# Single mutations in a three-helix minibinder against a pilus assembly protein

The target was a pilus assembly protein from *Pseudomonas avellanae*, possibly a single domain of it.

Target sequence: SETAQSFNAAASEAVRRSVALSPTVTNYNTLLTRQAQSVVMSQLSWMPPALGFSASYTSVTYTAGVLTVTIQYPKTRLTQVLPLLTLPGIGEIPRLPTNLTAQASLQLVP

Starting minibinder sequence: DEDEEEEEIEEIIENFLLLEKVKKEKLSEKTKRKKVVKIIEKLLRIIGKQIYKHFKNKSDDKQKEIKKEFKEYKKKVYKKFFKIFVDNN

This is the structural model for those sequences.
Amino acid sequence: SETAQSFNAAASEAVRRSVALSPTVTNYNTLLTRQAQSVVMSQLSWMPPALGFSASYTSVTYTAGVLTVTIQYPKTRLTQVLPLLTLPGIGEIPRLPTNLTAQASLQLVP
Amino acid sequence: DEDEEEEEIEEIIENFLLLEKVKKEKLSEKTKRKKVVKIIEKLLRIIGKQIYKHFKNKSDDKQKEIKKEFKEYKKKVYKKFFKIFVDNN
Repeated sequence: SETAQSFNAAASEAVRRSVALSPTVTNYNTLLTRQAQSVVMSQLSWMPPALGFSASYTSVTYTAGVLTVTIQYPKTRLTQVLPLLTLPGIGEIPRLPTNLTAQASLQLVP
Repeated sequence: DEDEEEEEIEEIIENFLLLEKVKKEKLSEKTKRKKVVKIIEKLLRIIGKQIYKHFKNKSDDKQKEIKKEFKEYKKKVYKKFFKIFVDNN
């Protein structure tokens, strides 16, 4: 659960820091995404390099005044280094969720 | 409930942290290999536990097949992890 808590903390921190960026700036969505990705990369710098956490695993949406940062670490990245064992009639081992996911939201006041 | 899958992936990630720590330490290759073997065994225990859940209700012939597959899988894991975490290439 330590990893899930860290992902949640990173998403929350990225959301919190995004408050400083004005929605009126040119290329707001791009700057917002870049900043959130940078914050998450910094917060998750403890991740083992072999697991290859990428900035692209962080996404941002801004809808109806609600800012949401989502982190999705795909199992396909993990299996690049940890082979899967496929057993007929049983399936793939280890059994893994499609993504390790964390999300944080903040309503940006009018 | 489904907390077991989350706990297992957390344990897998923990083992990769340990592997990266060994990779960074100034140790002889022999010492690194010994440490990496211990961490691989922990990872393989996680995988073996999941296999056992599906394995215990299978016929003797199927159990032998599964044990053979797991043995080959272990070889793949050792080869790959030694290349990544021990070899200096």

No binder described here was ever made or tested; the structures are computed models, and every effect on binding is a prediction.

## 1. Phenylalanine 81 to histidine

The first mutation replaced phenylalanine 81, in the binder's helix 3, with histidine. The mutant was predicted to bind much worse than the starting design, which stayed the reference. Phe81 had only brushed the target's Val81 and Leu82. His81 packed against Val81 and formed a side-chain hydrogen bond to that residue's backbone, so the local contacts looked richer, not poorer. Elsewhere, the binder's Ile13 gave up the target's Thr3 and Leu51 for Leu78 and Leu96. One possible reason for the loss is that a polar ring suits this greasy patch less well than a phenyl ring, but the contacts at the site do not show it.

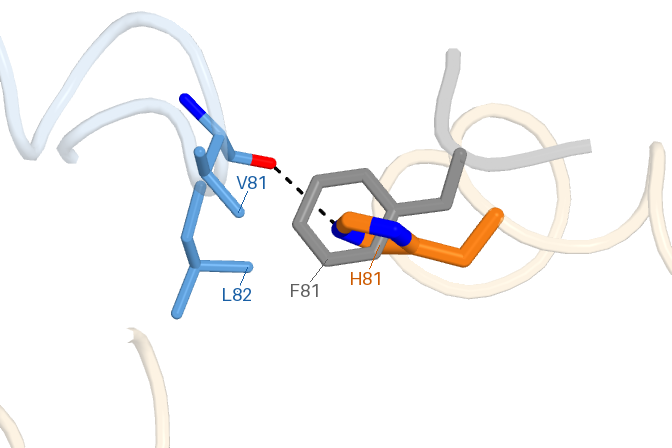
Close-up of phenylalanine 81 to histidine, with the old side chain in gray, the new one in orange and the target's Val81 and Leu82 in blue. Here and below, any dashes link polar atoms that lie close in one sampled model; some don't hold up in repeat predictions, and the text doesn't count them.

## 2. Isoleucine 47 to leucine

Next, isoleucine 47, in helix 2 of the binder, became leucine. This mutation was predicted to improve binding, and the mutant became the new reference. Ile47 had packed on the target's Pro94 alone, whereas Leu47 reached both Pro94 and Ile93. Two contacts elsewhere disappeared: the binder's Gln50 with Pro94, and its Val77 with the target's Pro83. The two side chains are equally large and equally hydrophobic, differing only in where they branch. The likeliest explanation is the added nonpolar contact with Ile93.

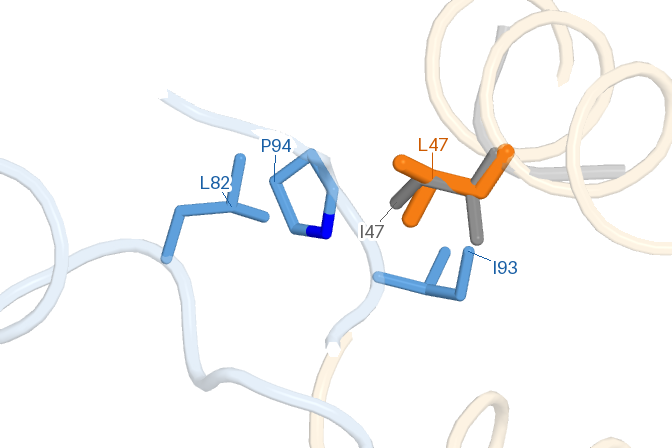
Close-up of isoleucine 47 to leucine, with the target's Leu82, Ile93 and Pro94.

## 3. Isoleucine 12 to valine

Isoleucine 12 lies in helix 1, and this mutant carried valine there, a side chain shorter by one carbon. It was predicted to bind far worse, so the reference, with Leu47, was kept. In that reference, Ile12 packed on the target's Leu82. With Val12 the modelling gave no binding pose that could be trusted, so there are no new contacts to compare. Valine is just as nonpolar as isoleucine, which suggests that the lost bulk mattered here more than any change in polarity.

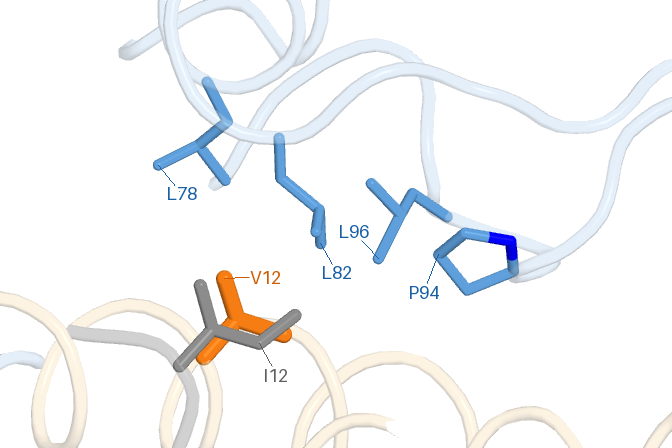
Close-up of isoleucine 12 to valine, with the target's Leu78, Leu82, Pro94 and Leu96.

## 4. Isoleucine 13 to alanine

The neighboring residue, isoleucine 13, was mutated to alanine. Binding was predicted to be severely impaired, and the reference did not change. Ile13 had packed against three target residues, Thr3, Pro48 and Leu51. The model of the Ala13 mutant did not settle on a reliable pose, so its contacts cannot be read. Alanine keeps only a single methyl group, and the probable cause is the loss of most of the nonpolar surface that had met those three residues.

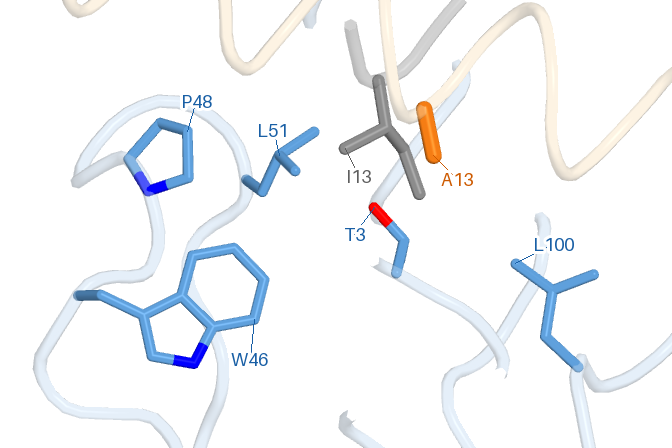
Close-up of isoleucine 13 to alanine, with the target's Thr3, Trp46, Pro48, Leu51 and Leu100.

## 5. Isoleucine 12 to leucine

Position 12 was mutated again, this time from isoleucine to leucine. The mutant was predicted to bind far worse than the reference, which was retained. Once more the starting point was Ile12 packed on the target's Leu82, and once more no dependable pose emerged for the mutant. Leucine matches isoleucine in size and hydrophobicity, so neither property can account for the result. What differs is the branching, and it seems that the shape of the side chain counts at this position.

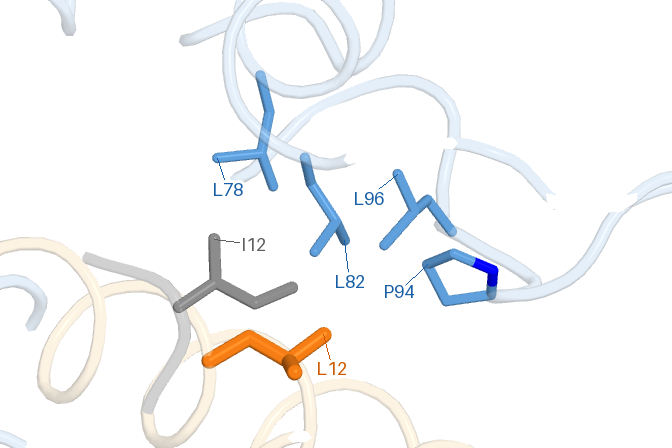
Close-up of isoleucine 12 to leucine, with the target's Leu78, Leu82, Pro94 and Leu96.

## 6. Glutamate 20 to glutamine

Glutamate 20, toward the end of helix 1, was replaced by glutamine. This mutant, too, was predicted to bind much worse, and the reference stood. Glu20 had packed on the target's Pro48 and Pro49 while its side chain hydrogen-bonded to the backbone of Ala50. Gln20 kept only the contact with Pro48. Farther along the helix, the binder's Glu10 lost its hydrogen bonds to the target's Thr3. Glutamine is nearly the same size as glutamate but uncharged, so the negative charge may have helped hold the bond to Ala50.

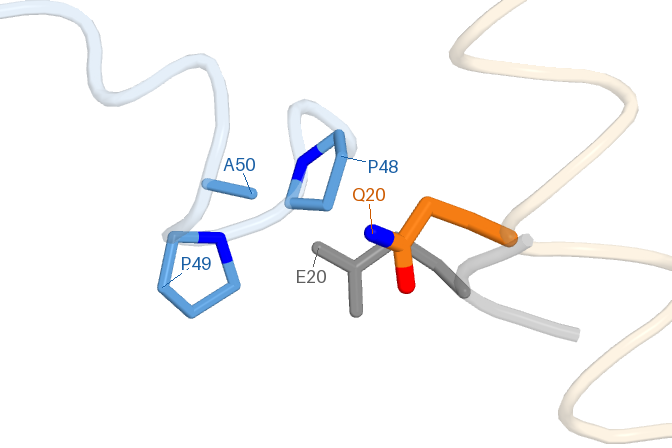
Close-up of glutamate 20 to glutamine, with the target's Pro48, Pro49 and Ala50.

## 7. Tyrosine 73 to arginine

In helix 3, tyrosine 73 was mutated to arginine. The mutant was predicted to bind worse than the reference, which was not replaced. Tyr73 had packed on the target's Pro83 and Leu85 and hydrogen-bonded through its side chain to the backbone of Pro83. Arg73 instead bonded to the backbone of Thr86 and packed on Leu87, and the whole binder shifted on the target. In the shifted pose the binder's Glu10 no longer met Thr3, although its Glu14 gained a hydrogen bond to the backbone of Glu2. Arginine can also form hydrogen bonds, but it is charged and lacks an aromatic ring, which probably suits Pro83 and Leu85 less well.

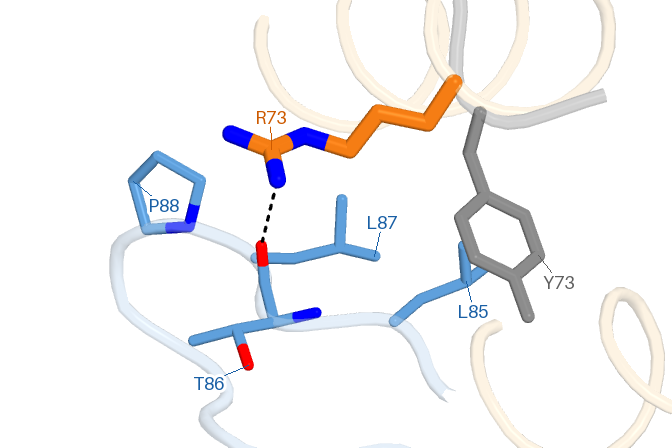
Close-up of tyrosine 73 to arginine, with the old binder laid onto the new pose and the target's Leu85, Thr86, Leu87 and Pro88.

## 8. Isoleucine 12 to methionine

A third mutation at position 12 exchanged isoleucine for methionine. Binding was predicted to be far weaker, and the reference remained in place. This time there was a pose to examine. The contact between Ile12 and the target's Leu82 was gone, and Met12 packed on Pro83 instead. Around it, the binder's Ile9 lost Pro97 and its Glu10 lost its hydrogen bonds to Thr3, while Ile13, Phe16 and Leu17 each picked up a new neighbor. Methionine is nonpolar but long and unbranched, and it appears to be a poor match for a place shaped around isoleucine.

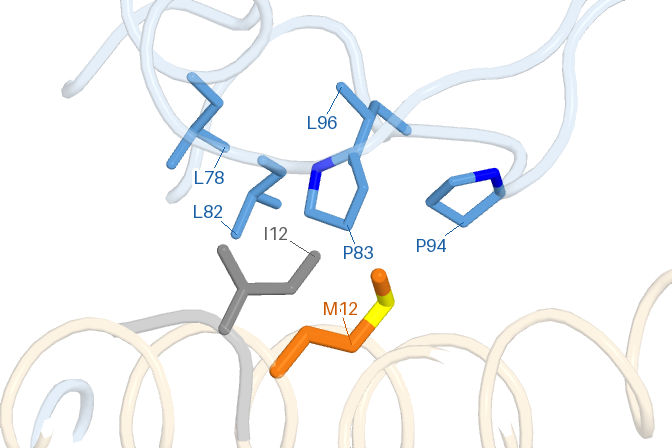
Close-up of isoleucine 12 to methionine, with the target's Leu78, Leu82, Pro83, Pro94 and Leu96.

## 9. Isoleucine 13 to methionine

Methionine was also placed at position 13, again in exchange for isoleucine. The mutant was predicted to bind worse, though the drop was smaller than with alanine at the same position, and the reference was unchanged. Of the three target residues Ile13 had touched, Met13 kept Leu51 and lost Thr3 and Pro48. The binder's Phe16 also lost its contact with Pro48. Met13 retains far more nonpolar surface than Ala13, which may be why it was less damaging, yet bulk alone evidently did not replace isoleucine.

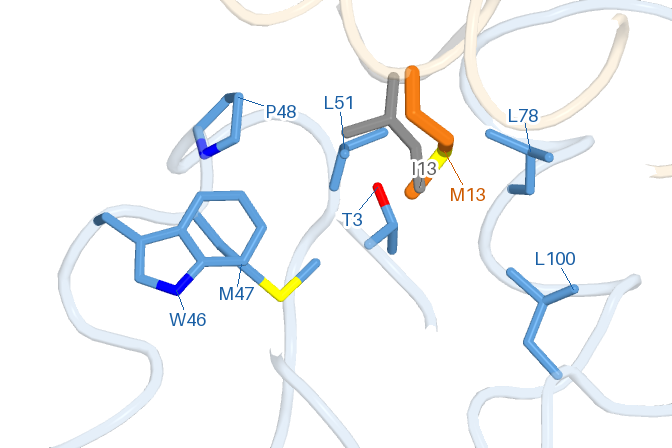
Close-up of isoleucine 13 to methionine, with the target's Thr3, Trp46, Met47, Pro48, Leu51, Leu78 and Leu100.

## 10. Lysine 80 to aspartate

Lysine 80, in helix 3, became aspartate, which reversed its charge and shortened the side chain. The predicted effect was a large loss of binding, so the reference was kept. In the reference, the binder's Lys80 used its side chain to hydrogen-bond to the backbone of the target's Gln80, and it packed on Val81 and Pro83. No trustworthy pose was obtained with Asp80. A short, negatively charged side chain probably could not take over both the reach and the hydrogen bond of lysine.

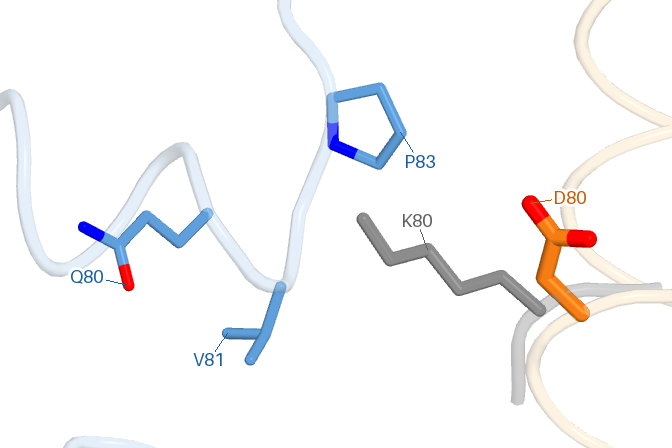
Close-up of lysine 80 to aspartate, with the mutant laid onto the earlier design's pose and the target's Gln80, Val81 and Pro83.

## 11. Leucine 47 to valine

Position 47 now carried leucine, and this mutation changed it to valine. The mutant was predicted to bind about as well as the reference, which was retained with Leu47. Val47 packed on the same two target residues as Leu47 had, Ile93 and Pro94. Nearby, the binder's Gln50 gained Pro94, and Ile51 exchanged Ile93 for Leu85. Since valine is also hydrophobic and preserved both contacts, this edge of the interface seems to tolerate some variation in side-chain size.

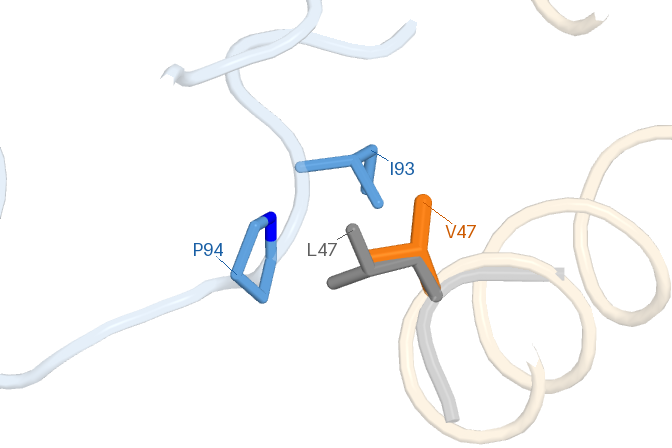
Close-up of leucine 47 to valine, with the target's Ile93 and Pro94.

## 12. Glutamate 8 to aspartate

Glutamate 8, in helix 1, was shortened to aspartate with its negative charge intact. Binding was predicted to improve, and this mutant became the reference, now carrying both Leu47 and Asp8. Glu8 had made no lasting contact with the target, and Asp8 no more than grazed Leu96. The other changes were mixed: the binder's Glu5 newly packed on the target's Arg95 and Leu96, while Glu10 lost its hydrogen bonds to Thr3. The contact between Glu5 and Arg95 pairs opposite charges, but nothing in the contacts clearly explains the gain.

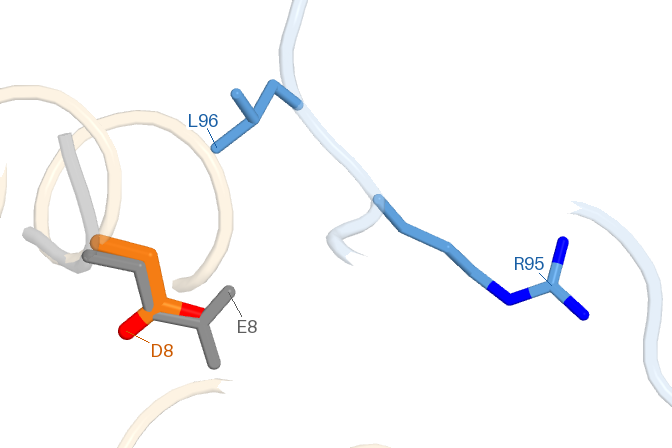
Close-up of glutamate 8 to aspartate, with the target's Arg95 and Leu96.

## 13. Tyrosine 73 to leucine

Tyrosine 73 was mutated a second time, now to leucine. The mutant was predicted to bind far worse, and the reference held. As before, Tyr73 had packed on the target's Pro83 and Leu85 and hydrogen-bonded to the backbone of Pro83. The Leu73 model gave no pose worth interpreting. Leucine is hydrophobic but can form no side-chain hydrogen bond, whereas arginine, which can, had been less harmful here. The site appears to call for both a nonpolar face and a polar group, as tyrosine provides.

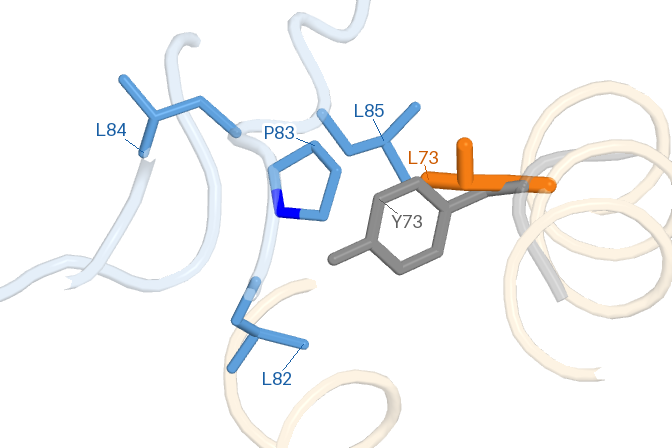
Close-up of tyrosine 73 to leucine, with the mutant laid onto the earlier design's pose and the target's Leu82, Pro83, Leu84 and Leu85.

## 14. Isoleucine 51 to valine

In helix 2, isoleucine 51 was trimmed to valine. This small mutation was predicted to impair binding severely, leaving the reference as it was. Ile51 had packed on the target's Leu87 and Ile93, and Val51 kept only Ile93. In helix 1, the binder's Glu10 regained its hydrogen bonds to Thr3, but Ile9 lost Leu78 and Pro97. The missing carbon is a plausible cause, because the contact with Leu87 vanished with it, though so large a drop is more than one lost contact would readily explain.

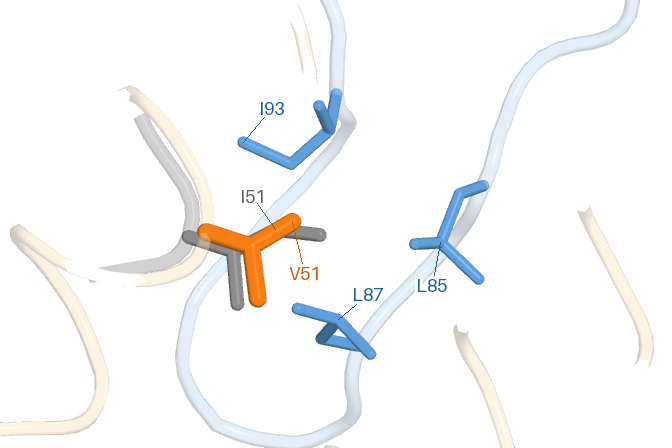
Close-up of isoleucine 51 to valine, with the target's Leu85, Leu87 and Ile93.

## 15. Glutamate 6 to arginine

Glutamate 6, near the start of helix 1, was mutated to arginine, changing a negative side chain into a longer, positive one. The mutant was predicted to bind better and became the reference, with Leu47, Asp8 and Arg6 together. Glu6 had scarcely met the target's Pro97. Arg6 packed on Leu100 and used its side chain to hydrogen-bond to the backbone of Thr101. Along the same helix, the binder's Glu10 gained Leu100, Ile13 gained Thr3, and Glu14 gained a hydrogen bond to Thr3. The greater length of arginine probably let it reach residues that glutamate had not.

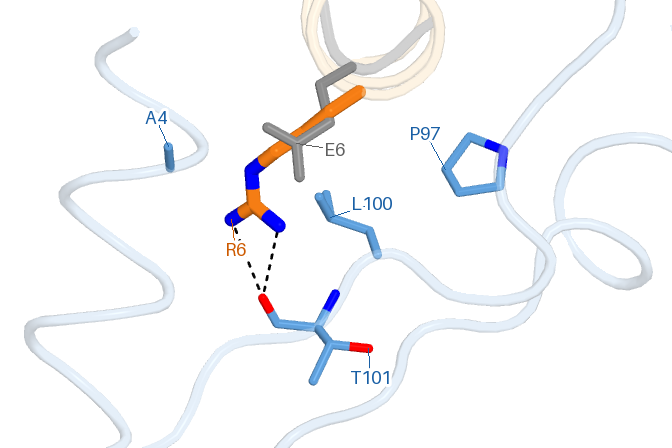
Close-up of glutamate 6 to arginine, with the target's Ala4, Pro97, Leu100 and Thr101.

## 16. Leucine 17 to threonine

Leucine 17, in helix 1, was replaced by threonine, which is smaller and partly polar. The mutant was predicted to bind about as well as the reference, and the reference was kept. Leu17 had packed on the target's Trp46 and Pro48, and Thr17 made only fleeting contact with the two. The binder's Glu20 also lost its hydrogen bond to the backbone of Ala50, while Ile13 gained the target's Tyr73 and Phe16 gained Leu78. Those gains may have offset the losses, which would suggest that the binder depends little on Leu17.

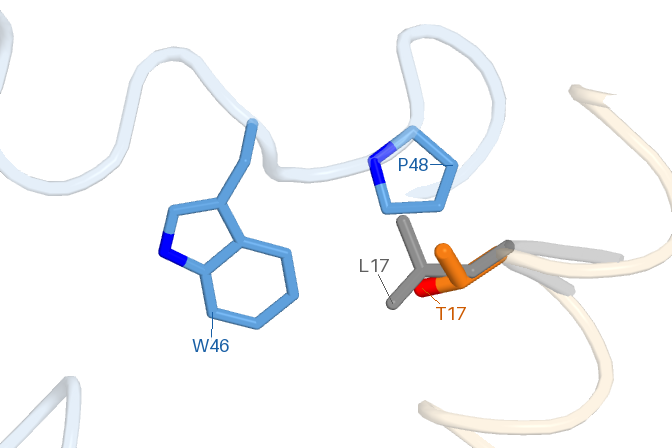
Close-up of leucine 17 to threonine, with the target's Trp46 and Pro48.

## 17. Isoleucine 12 to phenylalanine

The fourth mutation at position 12 introduced phenylalanine in place of isoleucine. It was predicted to weaken binding greatly, and the reference stayed. By now Ile12 packed on the target's Leu78, Leu82 and Leu96. Phe12 kept all three and added Pro94, so its own contacts had grown. The cost appeared in its neighbors, as the binder's Phe16 lost Leu82 and its Ile66 lost Leu87. The bulky ring may have crowded the surrounding side chains, a reading that fits the poor showing of every other replacement at this position.

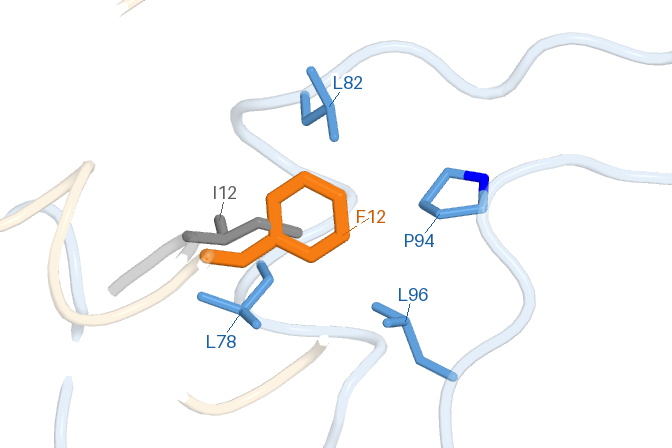
Close-up of isoleucine 12 to phenylalanine, with the target's Leu78, Leu82, Pro94 and Leu96.

## 18. Isoleucine 9 to phenylalanine

Phenylalanine was then tried one helical turn earlier, replacing isoleucine 9. Predicted binding was essentially unchanged, and the reference was not replaced. Ile9 had packed on the target's Pro97 and Leu100. Phe9 held on to both and spread over Tyr73, Lys75, Leu78 and Leu96 as well. So many new contacts without a predicted gain show that counting neighbors is a weak guide to binding. The contacts do not reveal what canceled the benefit, but this position evidently has room for a large hydrophobic side chain.

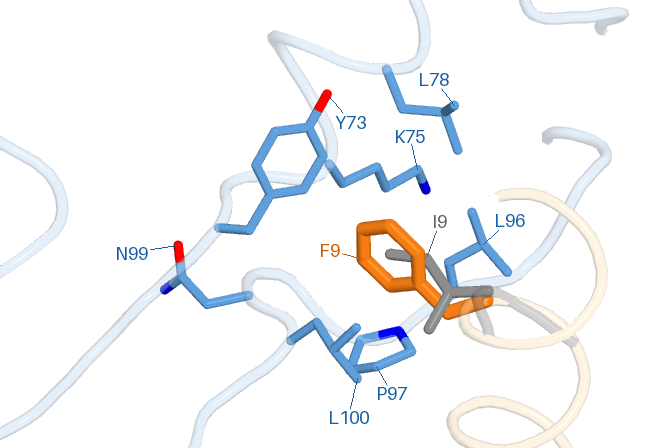
Close-up of isoleucine 9 to phenylalanine, with the target's Tyr73, Lys75, Leu78, Leu96, Pro97, Asn99 and Leu100.

## 19. Glutamate 10 to tyrosine

The last mutation changed glutamate 10, in helix 1, to tyrosine. The mutant was predicted to bind worse than the reference, which therefore stood. Glu10 had formed a side-chain hydrogen bond to the target's Ser1 and packed on Ser1, Thr3 and Leu100. Tyr10 still packed on Thr3 and Leu100 and added Ala4, but it lost Ser1 altogether. The added aromatic surface apparently did not make up for the lost hydrogen bond and negative charge.

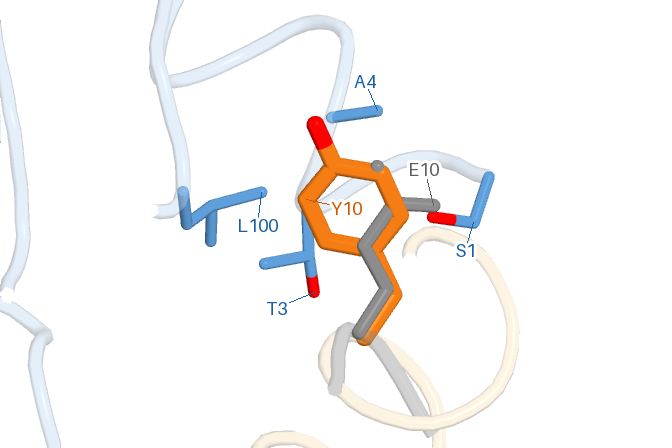
Close-up of glutamate 10 to tyrosine, with the target's Ser1, Thr3, Ala4 and Leu100.

## The final design

The best design overall was the reference from the fifteenth mutant, which carried leucine 47, aspartate 8 and arginine 6. It was predicted to bind far better than the starting design.

Final minibinder sequence: DEDEEREDIEEIIENFLLLEKVKKEKLSEKTKRKKVVKIIEKLLRILGKQIYKHFKNKSDDKQKEIKKEFKEYKKKVYKKFFKIFVDNN

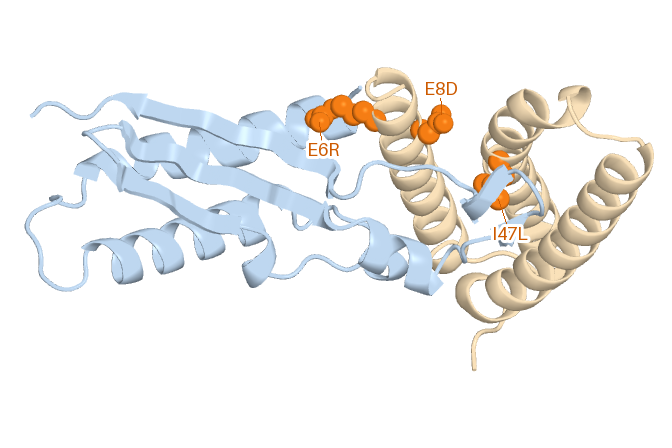
The whole final complex, with the target in pale blue, the binder in pale orange and the side chains that differ from the starting design as orange spheres.

## What this target wants from a binder

The predictions favor a binder whose first helix lays a hydrophobic stripe against the target. At its center, position 12 faces Leu78, Leu82 and Leu96 and favors isoleucine alone: valine, leucine, methionine and phenylalanine were all predicted to be far worse. Position 13, against Thr3, Pro48 and Leu51, also favors isoleucine, with methionine costing less than alanine. The edges are more forgiving. Position 9 accepted phenylalanine, and position 17 accepted threonine, with little predicted change.

In helix 2, position 51 favors isoleucine over valine beside Leu87 and Ile93. Position 47 favors leucine or valine, either of which can cover Ile93 and Pro94.

Around this greasy core, the predictions favor polar side chains that bond to the target while still packing on it. Glutamate suits position 20, near Ala50, and position 10, near Ser1 and Thr3. Arginine suits position 6, where it reaches Leu100 and Thr101. In helix 3, tyrosine at position 73 serves Pro83 and Leu85 better than arginine or leucine, and lysine at position 80 is favored over aspartate beside Gln80 and Val81. Phenylalanine at position 81 is favored over histidine, and aspartate at position 8 over glutamate, although the contacts explain neither preference.

What the predictions warn against is trimming or reshaping the central isoleucines, reversing the charge at position 80, and giving up glutamate at positions 10 and 20. They also caution against judging a mutation by its contacts alone, since phenylalanine gained neighbors at both positions 9 and 12 without any predicted benefit.